A leucine on a helix of the target, with hydrophobic neighbors on one side and glutamates on the other, marks the site where this two-helix minibinder sits. The target is an AsnC family transcriptional regulator from Archaeoglobales. Every structure and outcome here is computed, and none was measured.

Target: MIDEKNLKILEAIAKGLSLEEIAEYAGVSKKTAYNRIKMLEDMGIVKKVKRTWEIDYKKAECDTIGILLLGVHNDYEGLKKITERLAKFDFVEKIYKLVGSNYNLLVVVRYKNLKELVSEGEKFLEWLQRSGIKIDSMAQFVGETVKDSRRTILL

Starting binder: SEELREQERDNRELLASAERDLRDLEEALPSARRLREKLERSQAGYSENAAAFYAAVEGLIERKIEATEAVIRRLRAQ

Predicted complex (target, then binder):
Amino acid sequence: MIDEKNLKILEAIAKGLSLEEIAEYAGVSKKTAYNRIKMLEDMGIVKKVKRTWEIDYKKAECDTIGILLLGVHNDYEGLKKITERLAKFDFVEKIYKLVGSNYNLLVVVRYKNLKELVSEGEKFLEWLQRSGIKIDSMAQFVGETVKDSRRTILL
Amino acid sequence: SEELREQERDNRELLASAERDLRDLEEALPSARRLREKLERSQAGYSENAAAFYAAVEGLIERKIEATEAVIRRLRAQ
Repeated sequence: MIDEKNLKILEAIAKGLSLEEIAEYAGVSKKTAYNRIKMLEDMGIVKKVKRTWEIDYKKAECDTIGILLLGVHNDYEGLKKITERLAKFDFVEKIYKLVGSNYNLLVVVRYKNLKELVSEGEKFLEWLQRSGIKIDSMAQFVGETVKDSRRTILL
Repeated sequence: SEELREQERDNRELLASAERDLRDLEEALPSARRLREKLERSQAGYSENAAAFYAAVEGLIERKIEATEAVIRRLRAQ
């Protein structure tokens, strides 16, 4: 469980701030910051290292993503229709058209929580059923980010 | 003391947050289950894979409920 104050504490830890600085950054007393950090340690979200902490981003659930792979039947209008619908969802971060397999769409999503994942997933599947678009294959995943960087040409 | 009052208030905030998370998870679980069951009955070509995904999501929700309940028990014991 990560509330707004714990998010600020984690951000301050990532910046390498001292306990006093963490407390100031999160808007809490030094004792409150200490107690919350201790709870985060008990949960395994942070680990104390050389008088500071490191964050286990996986256990903090800060880098969990959803991935949807679709093999949309060879139908230009169907592919256009599904991509336009997917692009309207706030939780859809990226849509890639693919070549090289029976899958021709890759969709990257990020949900606020598992409740949103279920409710928005149902809305999409209901829309998909009504659309009449033929889906030859589908695969869905929940994953973690291992690396998130953008290759840049600029120096 | 002032320190004890602040600690108690902070503990109540964390508890309220954990309780909201638990309610959301408890609401999501039967919804995921119903969706999986609907997909298991569906003739759509993608329905088997989608049903398997929501079965996995049910398991994730169940584990998260257990973890959240443990947090709530810890906070209430303080």

Each round makes swaps in the template, the best binder so far.

Asp10Tyr + Phe53Leu would impair predicted recognition: true? Asp10 touches target Thr32 and pairs with target Arg36, while Phe53 lies against target Leu117, Gln140, Phe141 and Val142.

Not true; predicted recognition holds steady, and the template stays. Tyr10 finds no lasting partner and Leu53 keeps only target Gln140 and Phe141, so the lost contacts seem dispensable.

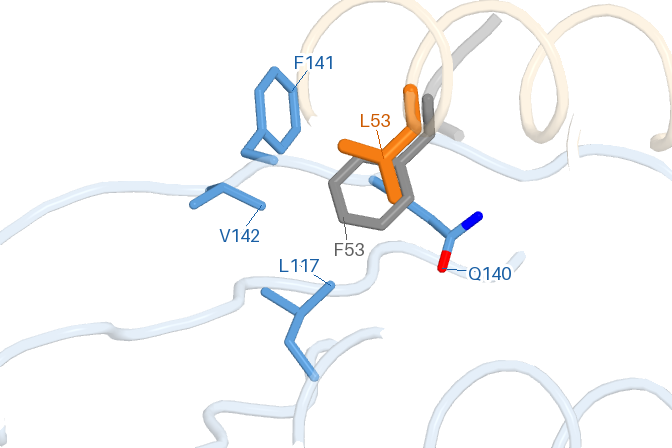
Phe53Leu, with the old side chain gray, the new one orange, and target Leu117, Gln140, Phe141 and Val142 blue. Throughout, dashed lines are the polar contacts of just the one model drawn; the text goes by what most predictions agree on, which may be fewer bonds.

What is the impact of Asp10Asn + Leu39Phe, which replaces partners of target Arg36 and Leu125 respectively?

Negligible for predicted binding, so neither is kept. The pose shifts, Asn10 loses the salt bridge, and Phe39 still meets target Leu125. A new salt bridge from binder Arg34 to target Glu122 may offset the losses.

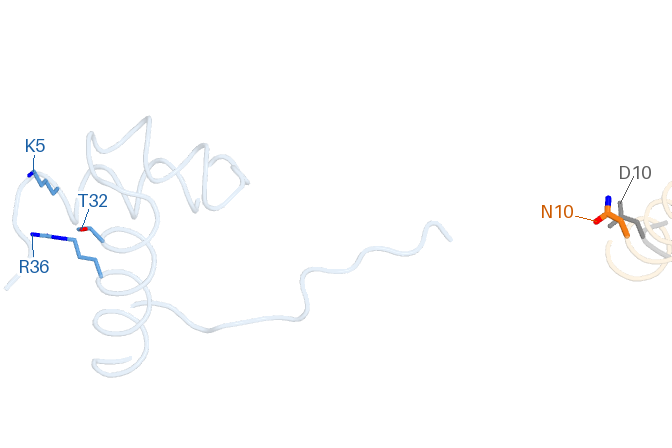
Asp10Asn with target Lys5, Thr32 and Arg36.

Is Leu14Met + Ser17Ala positive, negative or null for computed affinity? Both old residues touch target Met1, and Leu14 also reaches target Arg36.

Null, the prediction says, and the template stands. Met14 keeps the same partners, plausibly as a like-for-like hydrophobic replacement, while Ala17 only grazes target Met1 and Asp3.

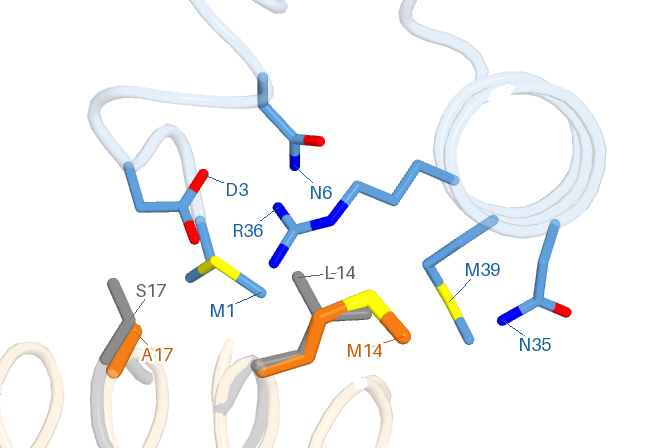
Leu14Met + Ser17Ala with target Met1, Asp3 and Arg36.

Is predicted binding lower or higher after Lys38Arg, where the lysine forms a salt bridge with target Glu126?

Neither; modelled binding is essentially the same, and the swap is set aside. Arg38 pairs with both Glu122 and Glu126 of the target, but surface salt bridges compete with water and may add little.

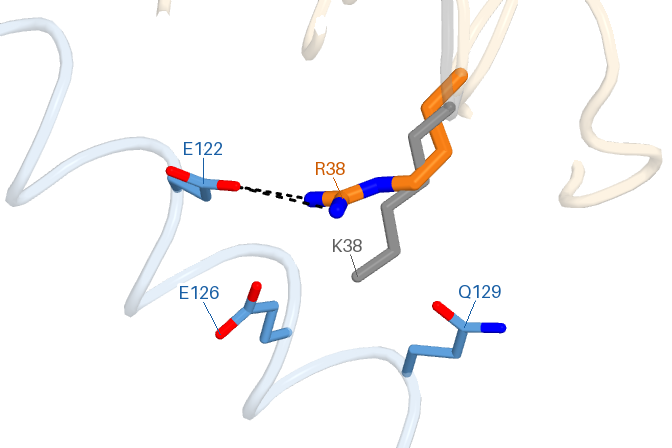
Lys38Arg with target Glu122, Glu126 and Gln129.

Is the design predicted to bind better with Asp21Ala + Lys38Arg + Tyr46Trp? Asp21 brushes target Met1, Lys38 pairs with target Glu126, and Tyr46 nestles among target Leu125, Leu128, Ile135 and Met138.

Yes, it is predicted to, and it becomes the template. Trp46 keeps the tyrosine's partners and adds target Gln129, Arg38 engages target Glu122 and Glu126, and Ala21 has no stable contact. The larger ring may cover the hydrophobic patch more fully. Lys38Arg alone changed little, but neither of the other swaps is isolated.

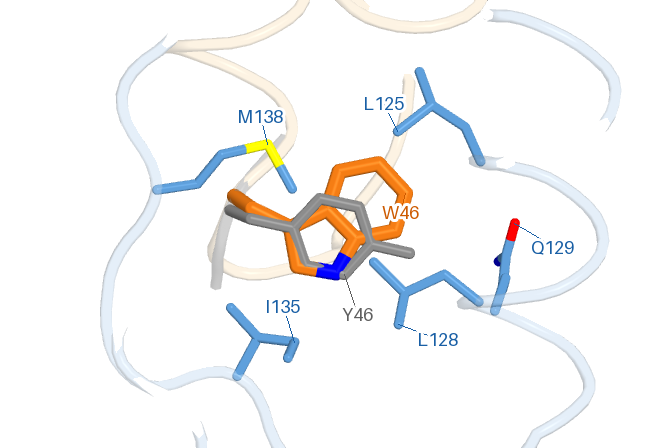
Tyr46Trp with target Leu125, Leu128, Gln129, Ile135 and Met138.

Tyr54Leu + Lys64Phe would impair modelled recognition: true? Tyr54 rests on target Leu125, and Lys64 in this template just grazes target Leu114.

True; predicted recognition suffers badly, and both are dropped. Phe64 settles on target Leu114, but Leu54 has no lasting contact. Leucine may lack the tyrosine's reach, though either swap could be responsible.

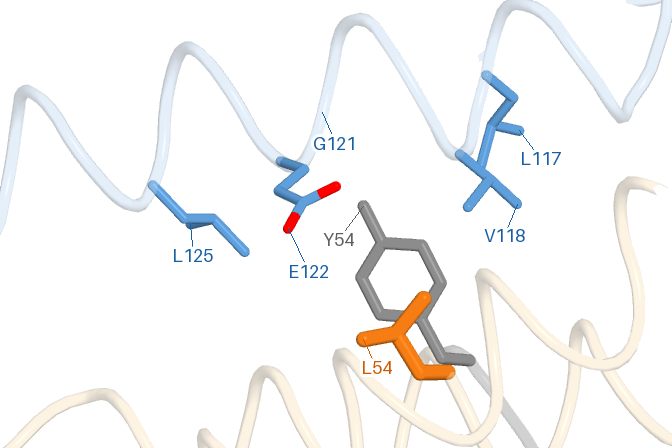
Tyr54Leu with target Val118, Gly121, Glu122 and Leu125.

How would you describe the impact of Ser31Ala + Ala44Val? Ser31 skims target Val118, and Ala44, in the binder's loop, has no regular partner.

Positive for predicted binding, and both join the template. Val44 reaches target Gln129, Ala31 still skims target Val118, and binder Leu60 now meets target Val142. Extra loop packing or alanine's preference for helices could explain the gain.

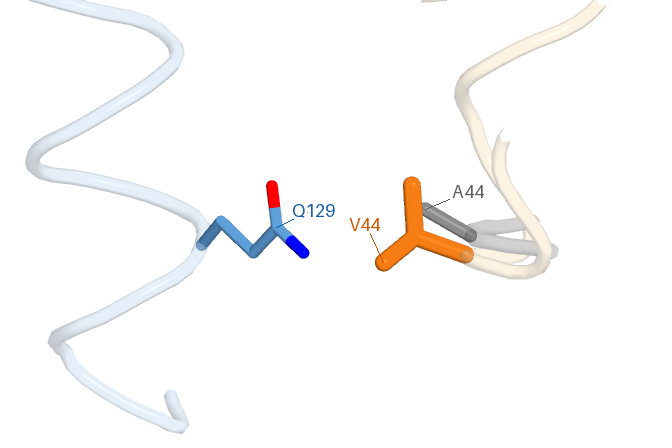
Ala44Val with target Gln129.

Would you rate Ala50Leu + Leu60Phe positive, negative or null? On the binder's second helix, Ala50 lightly touches target Leu125, Met138 and Gln140, while Leu60 leans on target Leu114 and Val142.

Negative for computed affinity, so the template stays. Leu50 presses on the alanine's neighbors, but Phe60 only brushes target Leu114. Binder Leu39, Val44 and Trp46 lose target Leu125, Gln129 and Leu128 respectively, suggesting that added bulk displaces the surrounding packing.

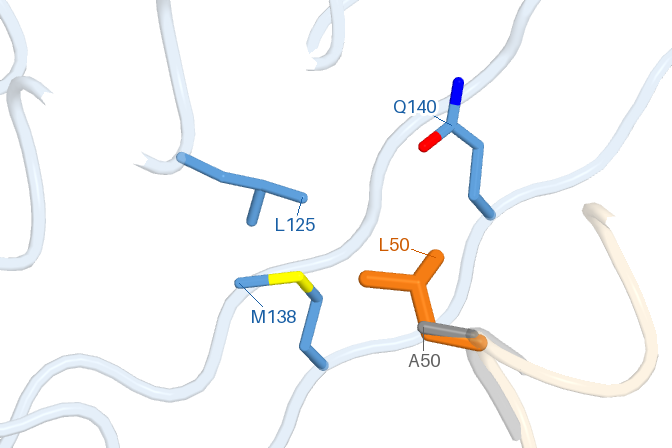
Ala50Leu with target Leu125, Met138 and Gln140, the old binder laid onto the new pose.

Is modelled binding lower or higher after Ala28Arg + Ala31Val + Val57Phe? Ala28 sits against target Lys115, Ala31 skims target Val118, and Val57 contacts target Leu117.

Much lower, by prediction, and the swaps are discarded. The binder cannot be placed reliably, so its new contacts are unknown. All three side chains grow, making crowding plausible, and arginine might also repel target Lys115.

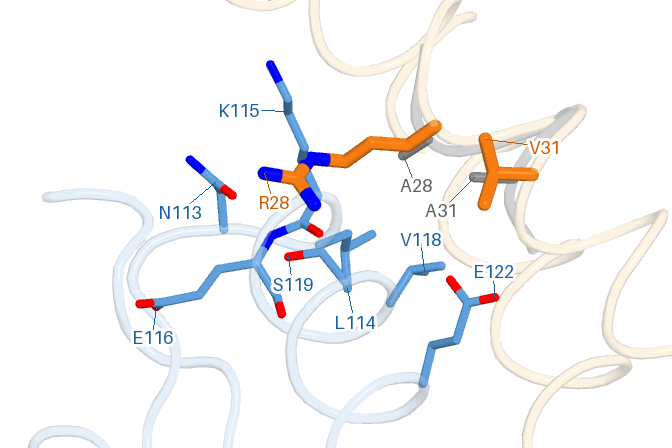
Ala28Arg + Ala31Val laid onto the earlier pose, with target Leu114, Lys115 and Val118.

Is the design expected to bind better with Asp10Asn alone? By now, Asp10 has no persistent target contact.

Yes, modelled binding improves, and the swap is kept. Asn10 has no partner either, so contacts do not explain it. The swap made no clear difference earlier, alongside Leu39Phe and when the aspartate still had a salt bridge, so context may matter.

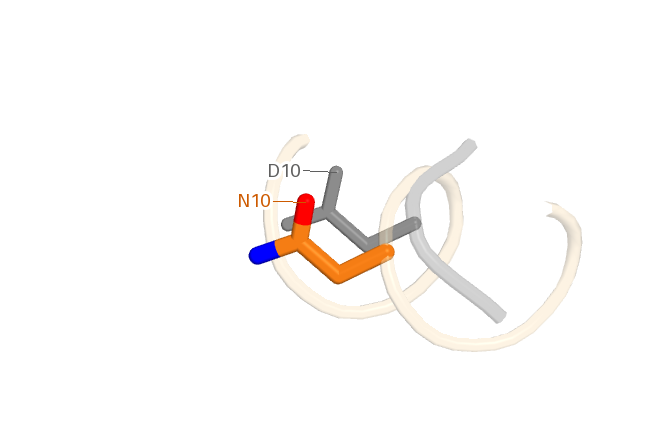
Asp10Asn, with no target residue close enough to draw.

Ser1Gly + Arg5Glu + Ile65Met would impair predicted recognition: true? None of the old residues steadily touches the target.

Not true; computed recognition is about the same, and the template is unchanged. The new residues also stay off the interface, which is probably why they matter little.

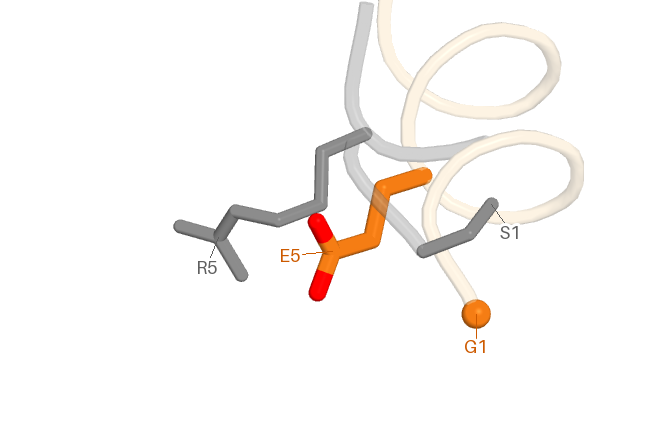
Ser1Gly + Arg5Glu, with no target residue near enough to show.

What impact does Leu35Arg + Val44Leu have, given that Leu35 lies against target Glu122 and Val44 against target Gln129?

A strongly negative one on predicted binding; neither is kept. Both positions retain their partners, and Arg35 even adds a salt bridge to target Glu122. Yet binder Leu39, Trp46 and Lys64 lose target Leu125, Gln129 and Leu114 respectively, so the longer side chains may disturb the overall fit.

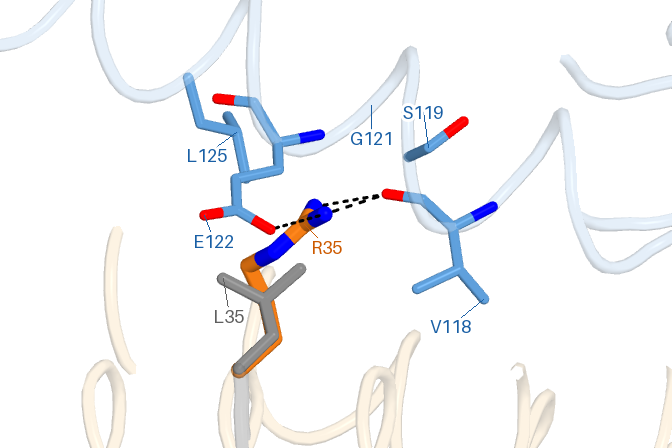
Leu35Arg with target Val118, Glu122 and Leu125.

Is Ala28Gly + Glu37Arg + Glu48Ala positive, negative or null? Ala28 touches target Lys115, while neither glutamate has a regular target partner.

Null for expected affinity, and the template stands. Gly28 only grazes target Lys115 and Val118, and Arg37 and Ala48 remain uninvolved. New packing of binder Glu27 on target Lys115 and binder Tyr54 on target Val118 may compensate.

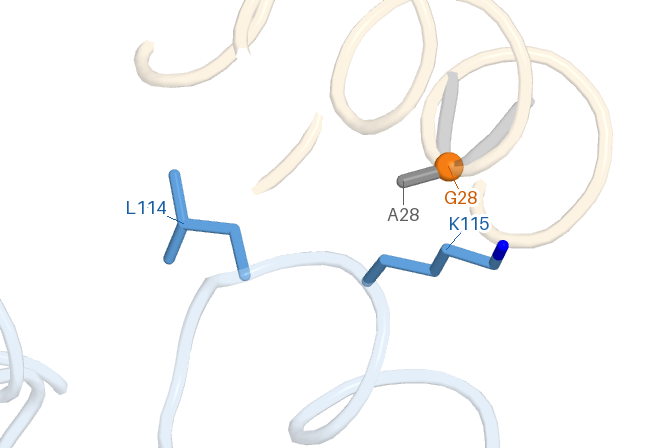
Ala28Gly with target Leu114 and Lys115.

Is computed binding lower or higher after Trp46Gly? The tryptophan spans target Leu125, Leu128, Gln129, Ile135 and Met138.

Far lower in the prediction, so Trp46 stays. No dependable pose emerges. Glycine presumably leaves the hydrophobic patch uncovered and may also loosen the binder's second helix.

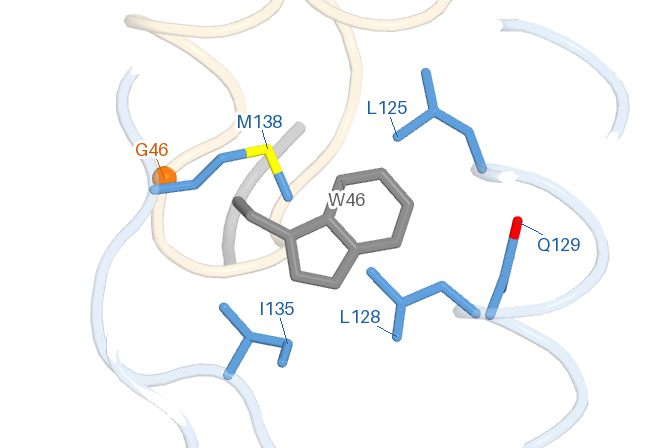
Trp46Gly with target Leu125, Leu128, Gln129, Ile135 and Met138.

Is the design predicted to bind better with Arg38Ile + Leu39Tyr + Val57Phe? Arg38 pairs with target Glu122 and Glu126, Leu39 touches target Leu125, and Val57 meets target Leu117.

No, predicted binding is far worse, and the template holds. The pose is too uncertain to read. Isoleucine cannot form salt bridges, and Val57Phe again accompanies a lost pose, which suggests crowding without proving it.

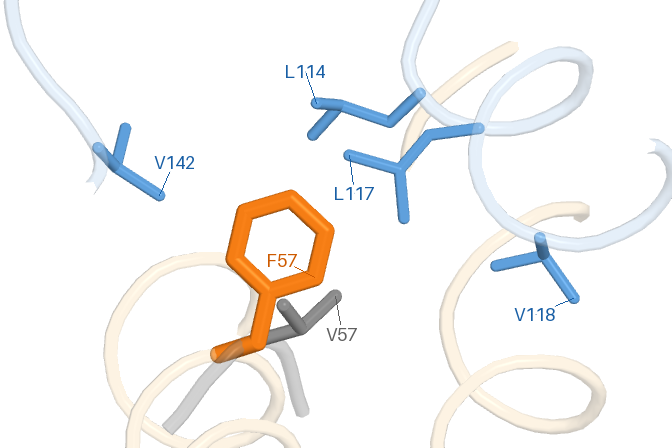
Val57Phe with target Leu114, Leu117, Val118 and Val142.

Ala28Asp + Leu60Ile would impair predicted recognition: true? Ala28 rests on target Lys115, and Leu60 on target Leu114 and Val142.

True; modelled recognition falls sharply, and both are rejected. Asp28 touches target Lys115 without forming a salt bridge, while binder Asp24 loses its own bridge to that lysine. Ile60 scarcely reaches the leucine's partners, and binder Tyr54 leaves target Leu125. Crowded negative charges or isoleucine's different branching could be the cause.

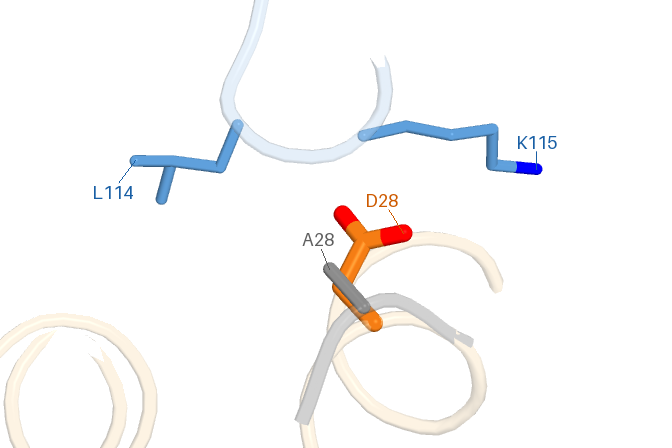
Ala28Asp with target Leu114 and Lys115.

Which design comes out best overall?

The one carrying Asp10Asn + Asp21Ala + Ser31Ala + Lys38Arg + Ala44Val + Tyr46Trp. It has a confidently modelled interface and is predicted to bind far better than the start.

Final binder: SEELREQERNNRELLASAERALRDLEEALPAARRLRERLERSQVGWSENAAAFYAAVEGLIERKIEATEAVIRRLRAQ

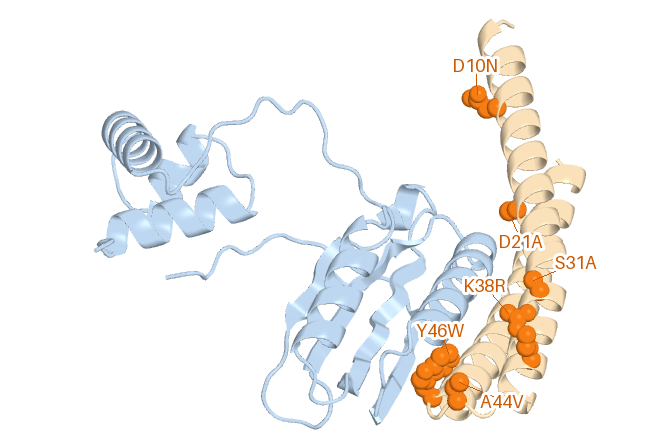
The final complex, with the target pale blue, the binder pale orange, and side chains that differ from the start as orange spheres.

What does this target want from a binder?

The predictions favor a large aromatic residue at binder position 46, tryptophan in the best design, over target Leu125, Leu128, Ile135 and Met138. Around it, binder Leu39 and Tyr54 cover target Leu125, binder Val44 meets target Gln129, and binder Asn49 hydrogen-bonds to the backbone of target Met138. Hydrophobic residues at binder positions 53, 57, 60 and 61 cover target Leu114, Leu117 and Val142, with valine favored at 57 and leucine at 60. Complementary charges complete the fit: binder Asp24 and Glu27 for target Lys115, and a basic residue at 38 for target Glu122 and Glu126.

The predictions also favor keeping binder positions 28, 31 and 50 small. They disfavor extra bulk at 57 or 60, a shorter residue at 54, and a salt bridge at 35 gained at the expense of packing, though these lessons come from combined swaps. The clearest thing to avoid is stripping away the side chain at 46.